Researcher: A phenylalanine on a helix of the target, bacterial large ribosomal subunit protein bL9, sits amid the aromatic side chains of a 65-residue minibinder.

The target sequence is: MEVVLLERVDKLGGIGDVVTVKPGFARNFLLPQEKALRATKANLERFEREREALEKRNAERAEAARKESEHLDGASFVLIRQASESGQLYGSVSTRDIAETVSTDDYKVTRDKVDLNNPIKTLGLHEIRLVLHPDVDVAVTINVARTPDEAERQAKGEDVIASAAEEDKALAEAQAAQLFEEGAEPEELAASEGEEETEEGGEAETAEAADEDADKA

The starting binder is: PDFFYFFYRNPELGQKIFDTDDITKEEFEAALDEAMEVLKGQGYSDDEIREFREKVKYFVEYIQQ

A model of the two together, with the target as the first chain:
């Protein structure tokens, strides 16, 4: 079935385009919602008589969204969430959370305008598309962090997950080194073998060369 | 989720679901399952998704009368 579009429909076309769609989609969805007309000669002539007025009304409806897009495009927003040391959120960030975060007293963004395929489940900077109007979309950055200080560090390009992991690794190495100073054998930091079998029988003169435990199973 | 707005954003699913004369029951259920996966990705709860599924089925039954 051929129809003429009365407004932009994503992935189908824009105002005035004649597109082919399945008859059921037109009859049950597009036509009853007044998003299209059947592409009959009479309807095409009617559309052409009304084109300028229809385009003007669509442009006026989009104007508020376009003005807001100029302020929102490229903007960053902070969301504070609890997360594990690996950067996994204990919950998630949904379209509702994003919509509430980007909304202001002057411009409300409903959750259905947030283009999100999967809930956000990790810390970091996430670029999210907002579809404010069929003809107007923008990209915003959602900065998910555990604290405001962490958010500020992420905005500067610091990887807060790696920093926490490096601190934990450094602490573990310091504790192992302290144990070795007390005469403990270094089993995991210096070599691959650790403390498998017995030590007196098979390694005789190479014991000090095997401080890393490389040959010891 | 807004029933009509969802299908304006996902017209490929609307073409399958609302083509009531040509779609098989298996194709309808598959398209509906795909729509529900989209909603899961948007962070809707299982209850909200279940309600949306029932709303779509009810509407399709209504237009087939």
């Amino acid at each position: 079935m051929e129809v003429v579009l009365l407004e932009r429909v994503d992935k189908l076309g824009g105002i005035g385009d004649v597109v082919t769609v399945k008859p059921g989609f037109a009859r049950n969805f597009l036509l009853p919602q007044e998003k299209a007309l059947r592409a009959t000669k009479a309807n095409l002539e009617r559309f052409e008589r009304e084109r300028e007025a229809l385009e003007k009304r669509n442009a006026e409806r989009a104007e508020a969204a376009r003005k807001e897009s100029e302020h929102l495009d490229g903007a960053s927003f902070v969301l504070i969430r609890q997360a594990s040391e690996s950067g996994q959120l204990y919950g998630s960030v949904s379209t509702r959370d994003i919509a509430e975060t980007v909304s202001t007293d002057d411009y409300k963004v409903t959750r259905d305008k947030v283009d999100l395929n999967n809930p956000i489940k990790t810390l970091g900077l996430h670029e999210i598309r907002l579809v404010l109007h069929p003809d107007v979309d923008v990209a915003v950055t959602i900065n998910v962090a555990r604290t405001p200080d962490e958010a500020e560090r992420q905005a500067k390009g610091e990887d807060v997950i790696a920093s926490a992991a490096e601190e934990d690794k450094a602490l573990a190495e310091a504790q192992a080194a302290q144990l070795f100073e007390e005469g403990a054998e270094p089993e995991e930091l210096a070599a691959s073998e650790g403390e498998e079998e017995t030590e007196e029988g098979g390694e005789a003169e190479t014991a000090e060369a095997a401080d890393e435990d490389a040959d010891k199973a | 989720p807004d029933f009509f707005y969802f299908f304006y954003r996902n017209p490929e699913l609307g073409q399958k679901i609302f083509d009531t004369d040509d779609i098989t029951k298996e194709e309808f259920e598959a398209a509906l399952d795909e729509a529900m996966e989209v909603l899961k990705g948007q962070g809707y709860s299982d209850d909200e998704i279940r309600e949306f599924r029932e709303k779509v089925k009810y509407f399709v039954e209504y237009i087939q009368q």

Modeller: Every structure and outcome here is a computer prediction, with binding judged from a modelled interface rather than measured.

Researcher: The first round is Phe7Lys, in binder helix 1, where the ring rests against target Phe29. What happens?

Modeller: Predicted affinity decreases sharply, and no reliable pose emerges. A charged side chain probably suits this aromatic patch poorly.

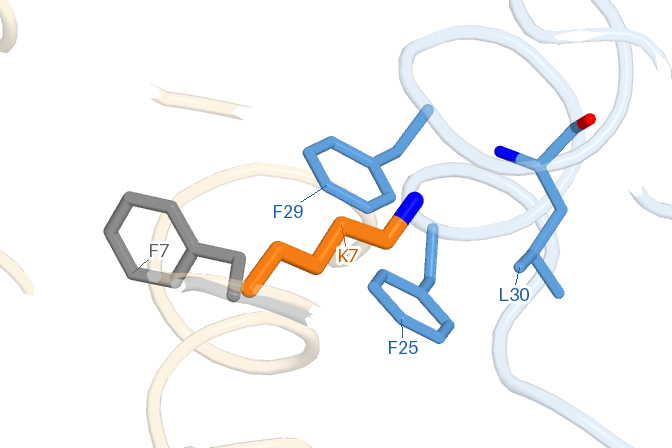
Phe7Lys, overlaid on the earlier pose, with the old side chain gray, the new one orange, and target Phe25, Phe29 and Leu30 blue. Each close-up shows one of several predicted models, with close polar atoms joined by dashes; the text goes by what most predictions agree on, which may be fewer bonds.

Researcher: What about Phe4Leu + Thr20Arg? Phe4, in helix 1, touches target Phe29 and Gln33, while loop residue Thr20 grazes target Arg27 and Asn28.

Modeller: The rank is about the same, so the start remains our baseline. Leucine keeps the ring's partners, and arginine finds no lasting one. Elsewhere, binder Asp21 loses its salt bridge and binder Gln64 gains a hydrogen bond to target Asn28, among shifts that may cancel out.

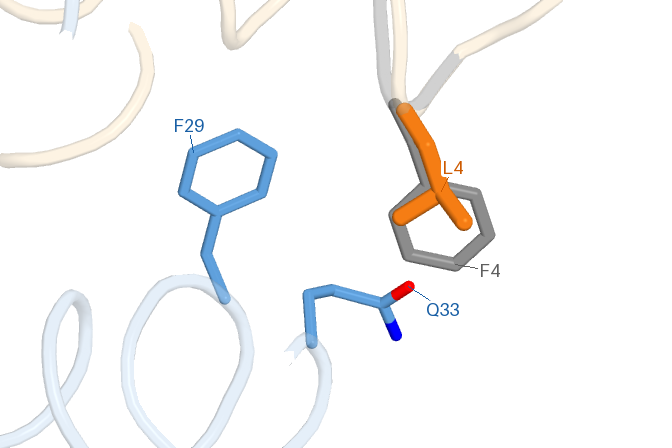
Phe4Leu beside target Phe29 and Gln33.

Researcher: And Pro11Val + Gly41Arg? Pro11, in helix 2, meets target Lys11, Leu12 and Phe25. Gly41, in helix 3, shares a backbone hydrogen bond with target Asn118.

Modeller: Predicted affinity holds roughly level, and neither substitution is kept. Valine retains target Leu12 and Phe25, while arginine only skims the loop around Asn118, apparently adding little.

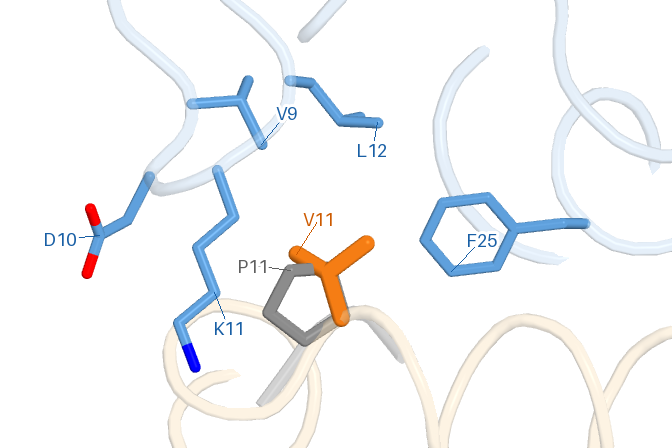
Pro11Val near target Lys11, Leu12 and Phe25.

Researcher: Asp19Leu + Asp21Ala alters a binder loop. Asp19 touches target Lys22 and hydrogen-bonds to the target's Gly24 backbone; Asp21 forms a salt bridge with target Arg27.

Modeller: That ranks far lower, without a dependable pose. Neither new side chain can make those polar bonds, a likely cause, though their effects cannot be separated.

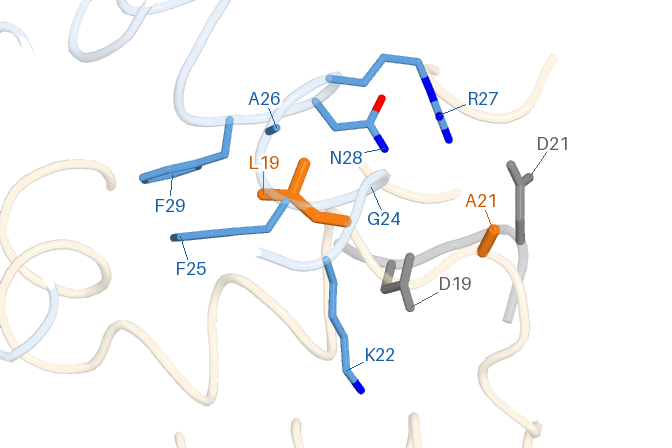
Asp19Leu + Asp21Ala, overlaid on the earlier pose, near target Lys22, Gly24 and Arg27.

Researcher: How does Tyr8Leu + Ala30Lys fare? Tyr8, in helix 1, lies against target Phe29 and Lys35. Ala30, in helix 3, has no regular partner on the target.

Modeller: Predicted affinity increases, and this becomes the baseline. Leucine keeps those contacts and adds target Val9, while the new lysine stays off the interface. An aliphatic side chain may fit this hydrophobic spot better, but neither substitution appears alone.

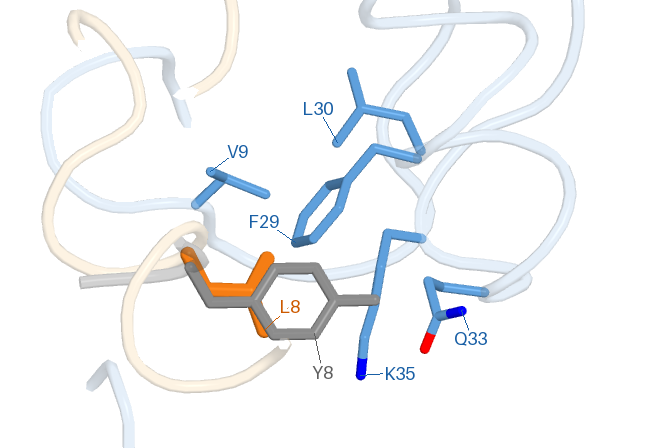
Tyr8Leu among target Val9, Phe29 and Lys35.

Researcher: Next is Gly14Val + Tyr44Gln. Gly14, in helix 2, brushes target Phe25, and loop residue Tyr44 leans on target Arg111.

Modeller: The pair ranks far below the baseline and cannot be placed with confidence. Valine might crowd a tight spot, or glutamine might lack the packing surface of a ring.

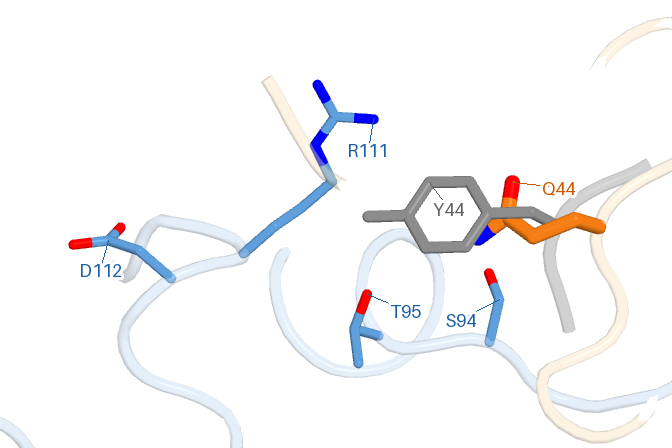
Tyr44Gln near target Thr95, Arg111 and Asp112.

Researcher: What of Leu8Arg + Glu12Lys? Leu8 contacts target Val9, Phe29 and Lys35, and Glu12, in helix 2, makes a salt bridge with target Lys11.

Modeller: There is a large decrease in predicted affinity, and the binding mode is uncertain. Arginine brings charge to a hydrophobic contact, while lysine would face a like charge. Either could be responsible.

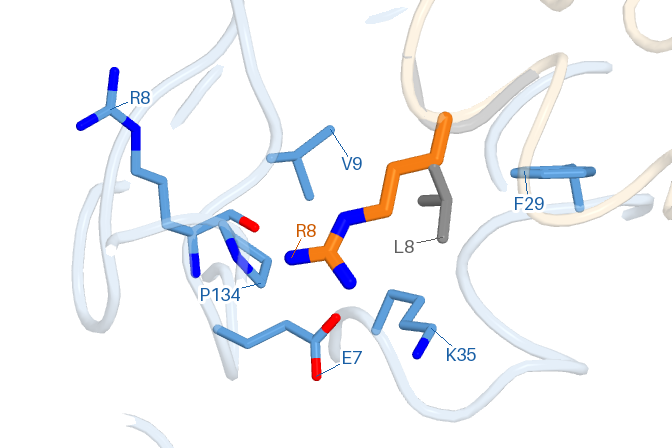
Leu8Arg, overlaid on the earlier pose, near target Val9, Phe29 and Lys35.

Researcher: And Gln15Lys alone? This helix 2 glutamine sits against target Val21 and Phe25 and hydrogen-bonds to the backbone of target Lys22.

Modeller: It ranks much lower, with no convincing pose. The site seems to prefer a neutral amide, which can bond to backbone while lying beside nonpolar groups.

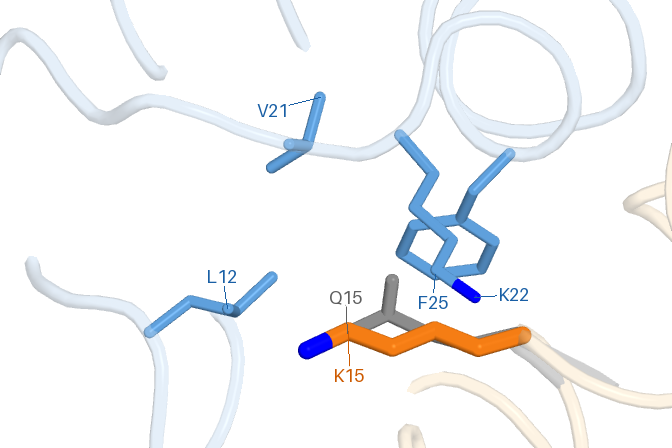
Gln15Lys beside target Val21, Lys22 and Phe25.

Researcher: Then comes Gly41Ile + Ile63Leu. In the current baseline, Gly41 only grazes the target loop from Leu116 to Pro119. Ile63, in helix 4, touches target Asn28.

Modeller: This ranks higher, and both substitutions carry forward. Ile41 settles against that loop, and Leu63 keeps the Asn28 contact. Hydrogen bonds also appear from binder Arg9 to target Lys11 and from binder Tyr44 to target Arg111. Filling the space by the loop plausibly helps, although Leu63 may contribute too.

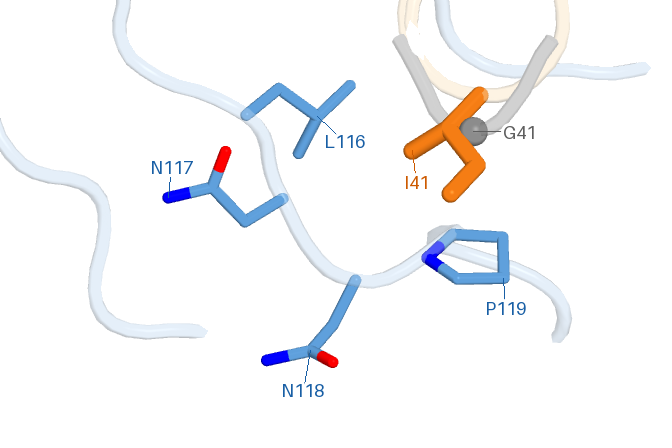
Gly41Ile beside target Leu116, Asn117, Asn118 and Pro119.

Researcher: Phe3Ile changes a helix 1 residue with no persistent target contact. What is the result?

Modeller: Predicted affinity increases, giving a new baseline. Ile3 has no steady partner either, so its own contacts do not explain this. The effect may be indirect: binder Arg9 now packs against target Asp115 and recovers the salt bridge it made there at the start, though it also nears the like-charged target Arg129.

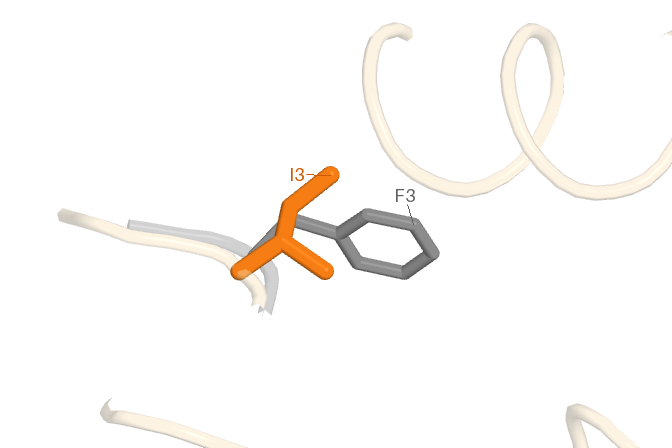
Phe3Ile, with no target residue close enough to be drawn.

Researcher: What about Phe18Tyr? This helix 2 ring contacts target Phe25 and Phe29, and its backbone hydrogen-bonds to target Asn28.

Modeller: It ranks lower. Tyrosine keeps those contacts and adds packing with Asn28, but binder Asp19 loses its hold on target Gly24, and binder Arg9 its packing with target Asp115. Accommodating the hydroxyl may displace the neighbouring loop.

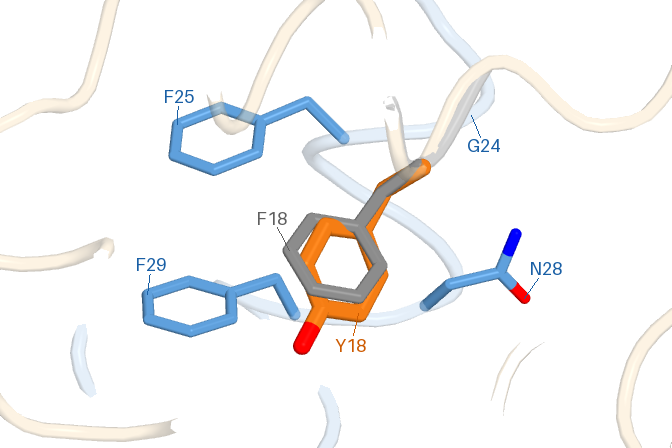
Phe18Tyr among target Gly24, Phe25, Asn28 and Phe29.

Researcher: And Thr20Asn + Tyr44Phe? By now Thr20 hydrogen-bonds to target Asn28, and Tyr44 both touches and hydrogen-bonds to target Arg111.

Modeller: Predicted affinity decreases steeply. Both hydrogen bonds vanish, though Phe44 still rests on Arg111. Binder Tyr5 and Arg9 also let go of target Asp112, and new contacts elsewhere do not appear to compensate. One or both hydroxyls may help seat the binder.

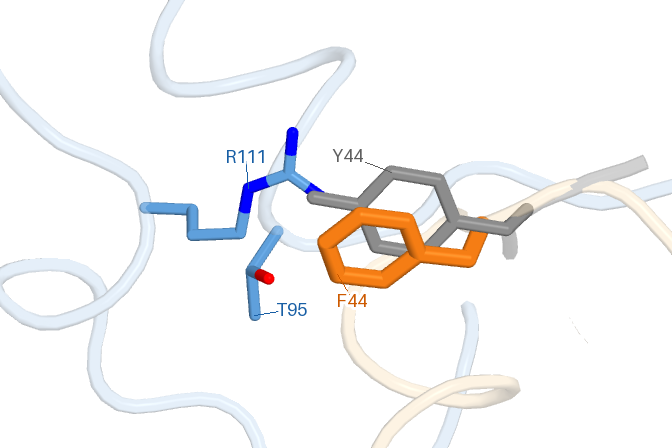
Tyr44Phe beside target Thr95 and Arg111.

Researcher: Gln42Asn + Tyr44Phe again changes the tyrosine at target Arg111. Gln42, in helix 3, makes backbone hydrogen bonds with target Thr95 and Arg111 and lies against target Thr95 and Leu116.

Modeller: This ranks far lower, and no trustworthy pose results. Asparagine may be too short, but both rounds containing Tyr44Phe fare badly, so the missing hydroxyl could be enough.

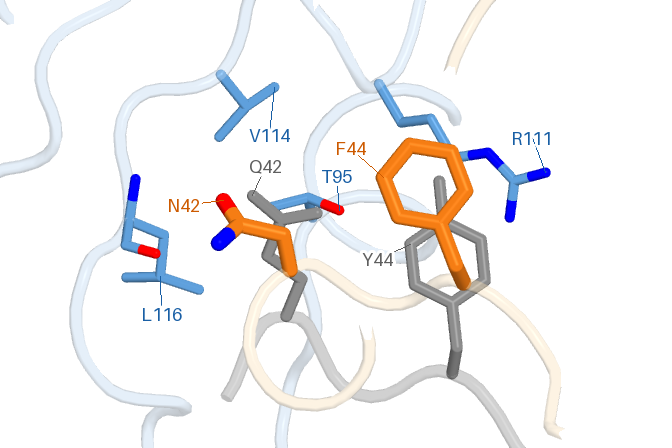
Gln42Asn + Tyr44Phe near target Thr95, Arg111 and Leu116.

Researcher: How does Phe7Val do, replacing the helix 1 ring that meets target Phe29?

Modeller: Predicted affinity decreases greatly. Valine touches target Phe25 and Phe29, yet binder Leu8 loses target Val9, and binder Arg9 loses its salt bridge. Together with the lysine result, this suggests the position needs a large ring, beyond simply being nonpolar.

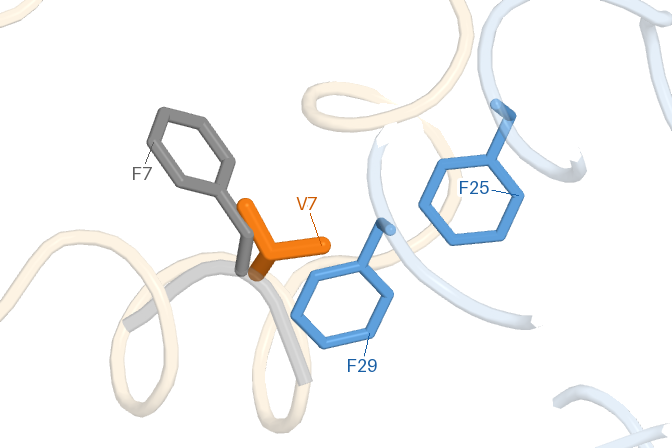
Phe7Val beside target Phe25 and Phe29.

Researcher: And Asp19Asn, at the loop residue that touches target Lys22 and bonds to the target's Gly24 backbone?

Modeller: The rank is essentially unchanged, and the baseline keeps aspartate. Asparagine makes the same contacts, so hydrogen bonding probably matters more here than charge.

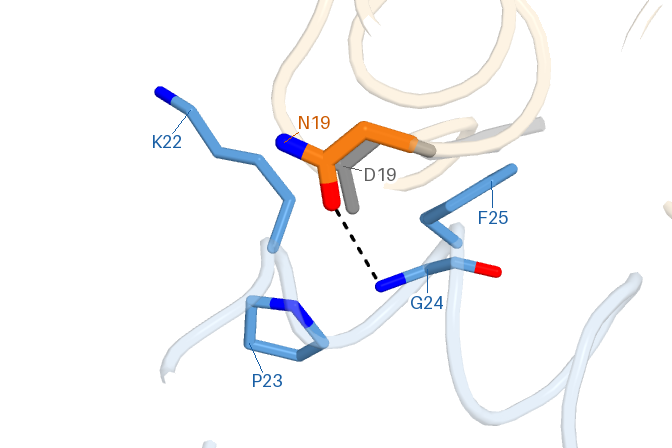
Asp19Asn near target Lys22, Gly24 and Phe25.

Researcher: What happens with Pro11Val + Thr20Gln? Pro11 rests on target Lys11, Leu12 and Phe25, and Thr20 hydrogen-bonds to target Asn28.

Modeller: It ranks far lower, with no well-defined pose. Pro11Val and Thr20Arg are each tolerated in earlier pairs, before Thr20 has that bond. Losing it may now be costly, but the cause is unresolved.

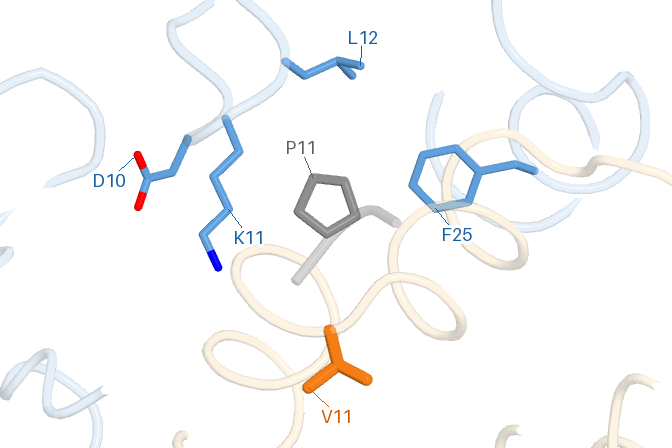
Pro11Val, overlaid on the earlier pose, near target Lys11, Leu12 and Phe25.

Researcher: Which design ranks highest overall?

Modeller: The one carrying Phe3Ile + Tyr8Leu + Ala30Lys + Gly41Ile + Ile63Leu. It ranks far above the start, with a confidently predicted interface.

Its sequence is: PDIFYFFLRNPELGQKIFDTDDITKEEFEKALDEAMEVLKIQGYSDDEIREFREKVKYFVEYLQQ

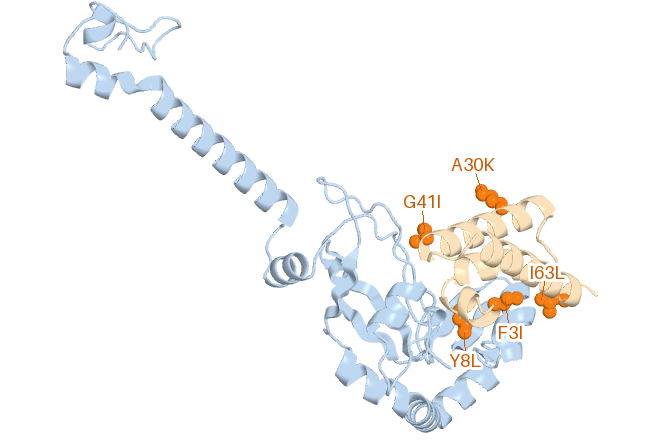
The final complex, with the target pale blue, the binder pale orange, and side chains that differ from the start as orange spheres.

Researcher: So what does this target want from a binder?

Modeller: The predictions favor a hydrophobic face against target Phe25 and Phe29, with phenylalanine at binder positions 7 and 18, leucine at 8, and phenylalanine or leucine at 4. They also favor binder Ile41 against the target loop around Asn118, though the evidence for positions 4, 8 and 41 comes from paired substitutions. Away from the interface, binder position 3 does better with isoleucine than phenylalanine.

Around that face, they favor matched polar groups: binder Gln15 and either Asp19 or Asn19 for the target backbone. Less certainly, they support binder Glu12 and Asp21 opposite target Lys11 and Arg27, binder Thr20 at target Asn28, and binder Gln42 and Tyr44 at target Thr95 and Arg111. Binder Arg9 bridges to target Asp115, but is never varied.

In the binder, they argue against shrinking or charging position 7, adding a hydroxyl at 18, placing lysine at 15, and probably removing the hydroxyl at 44.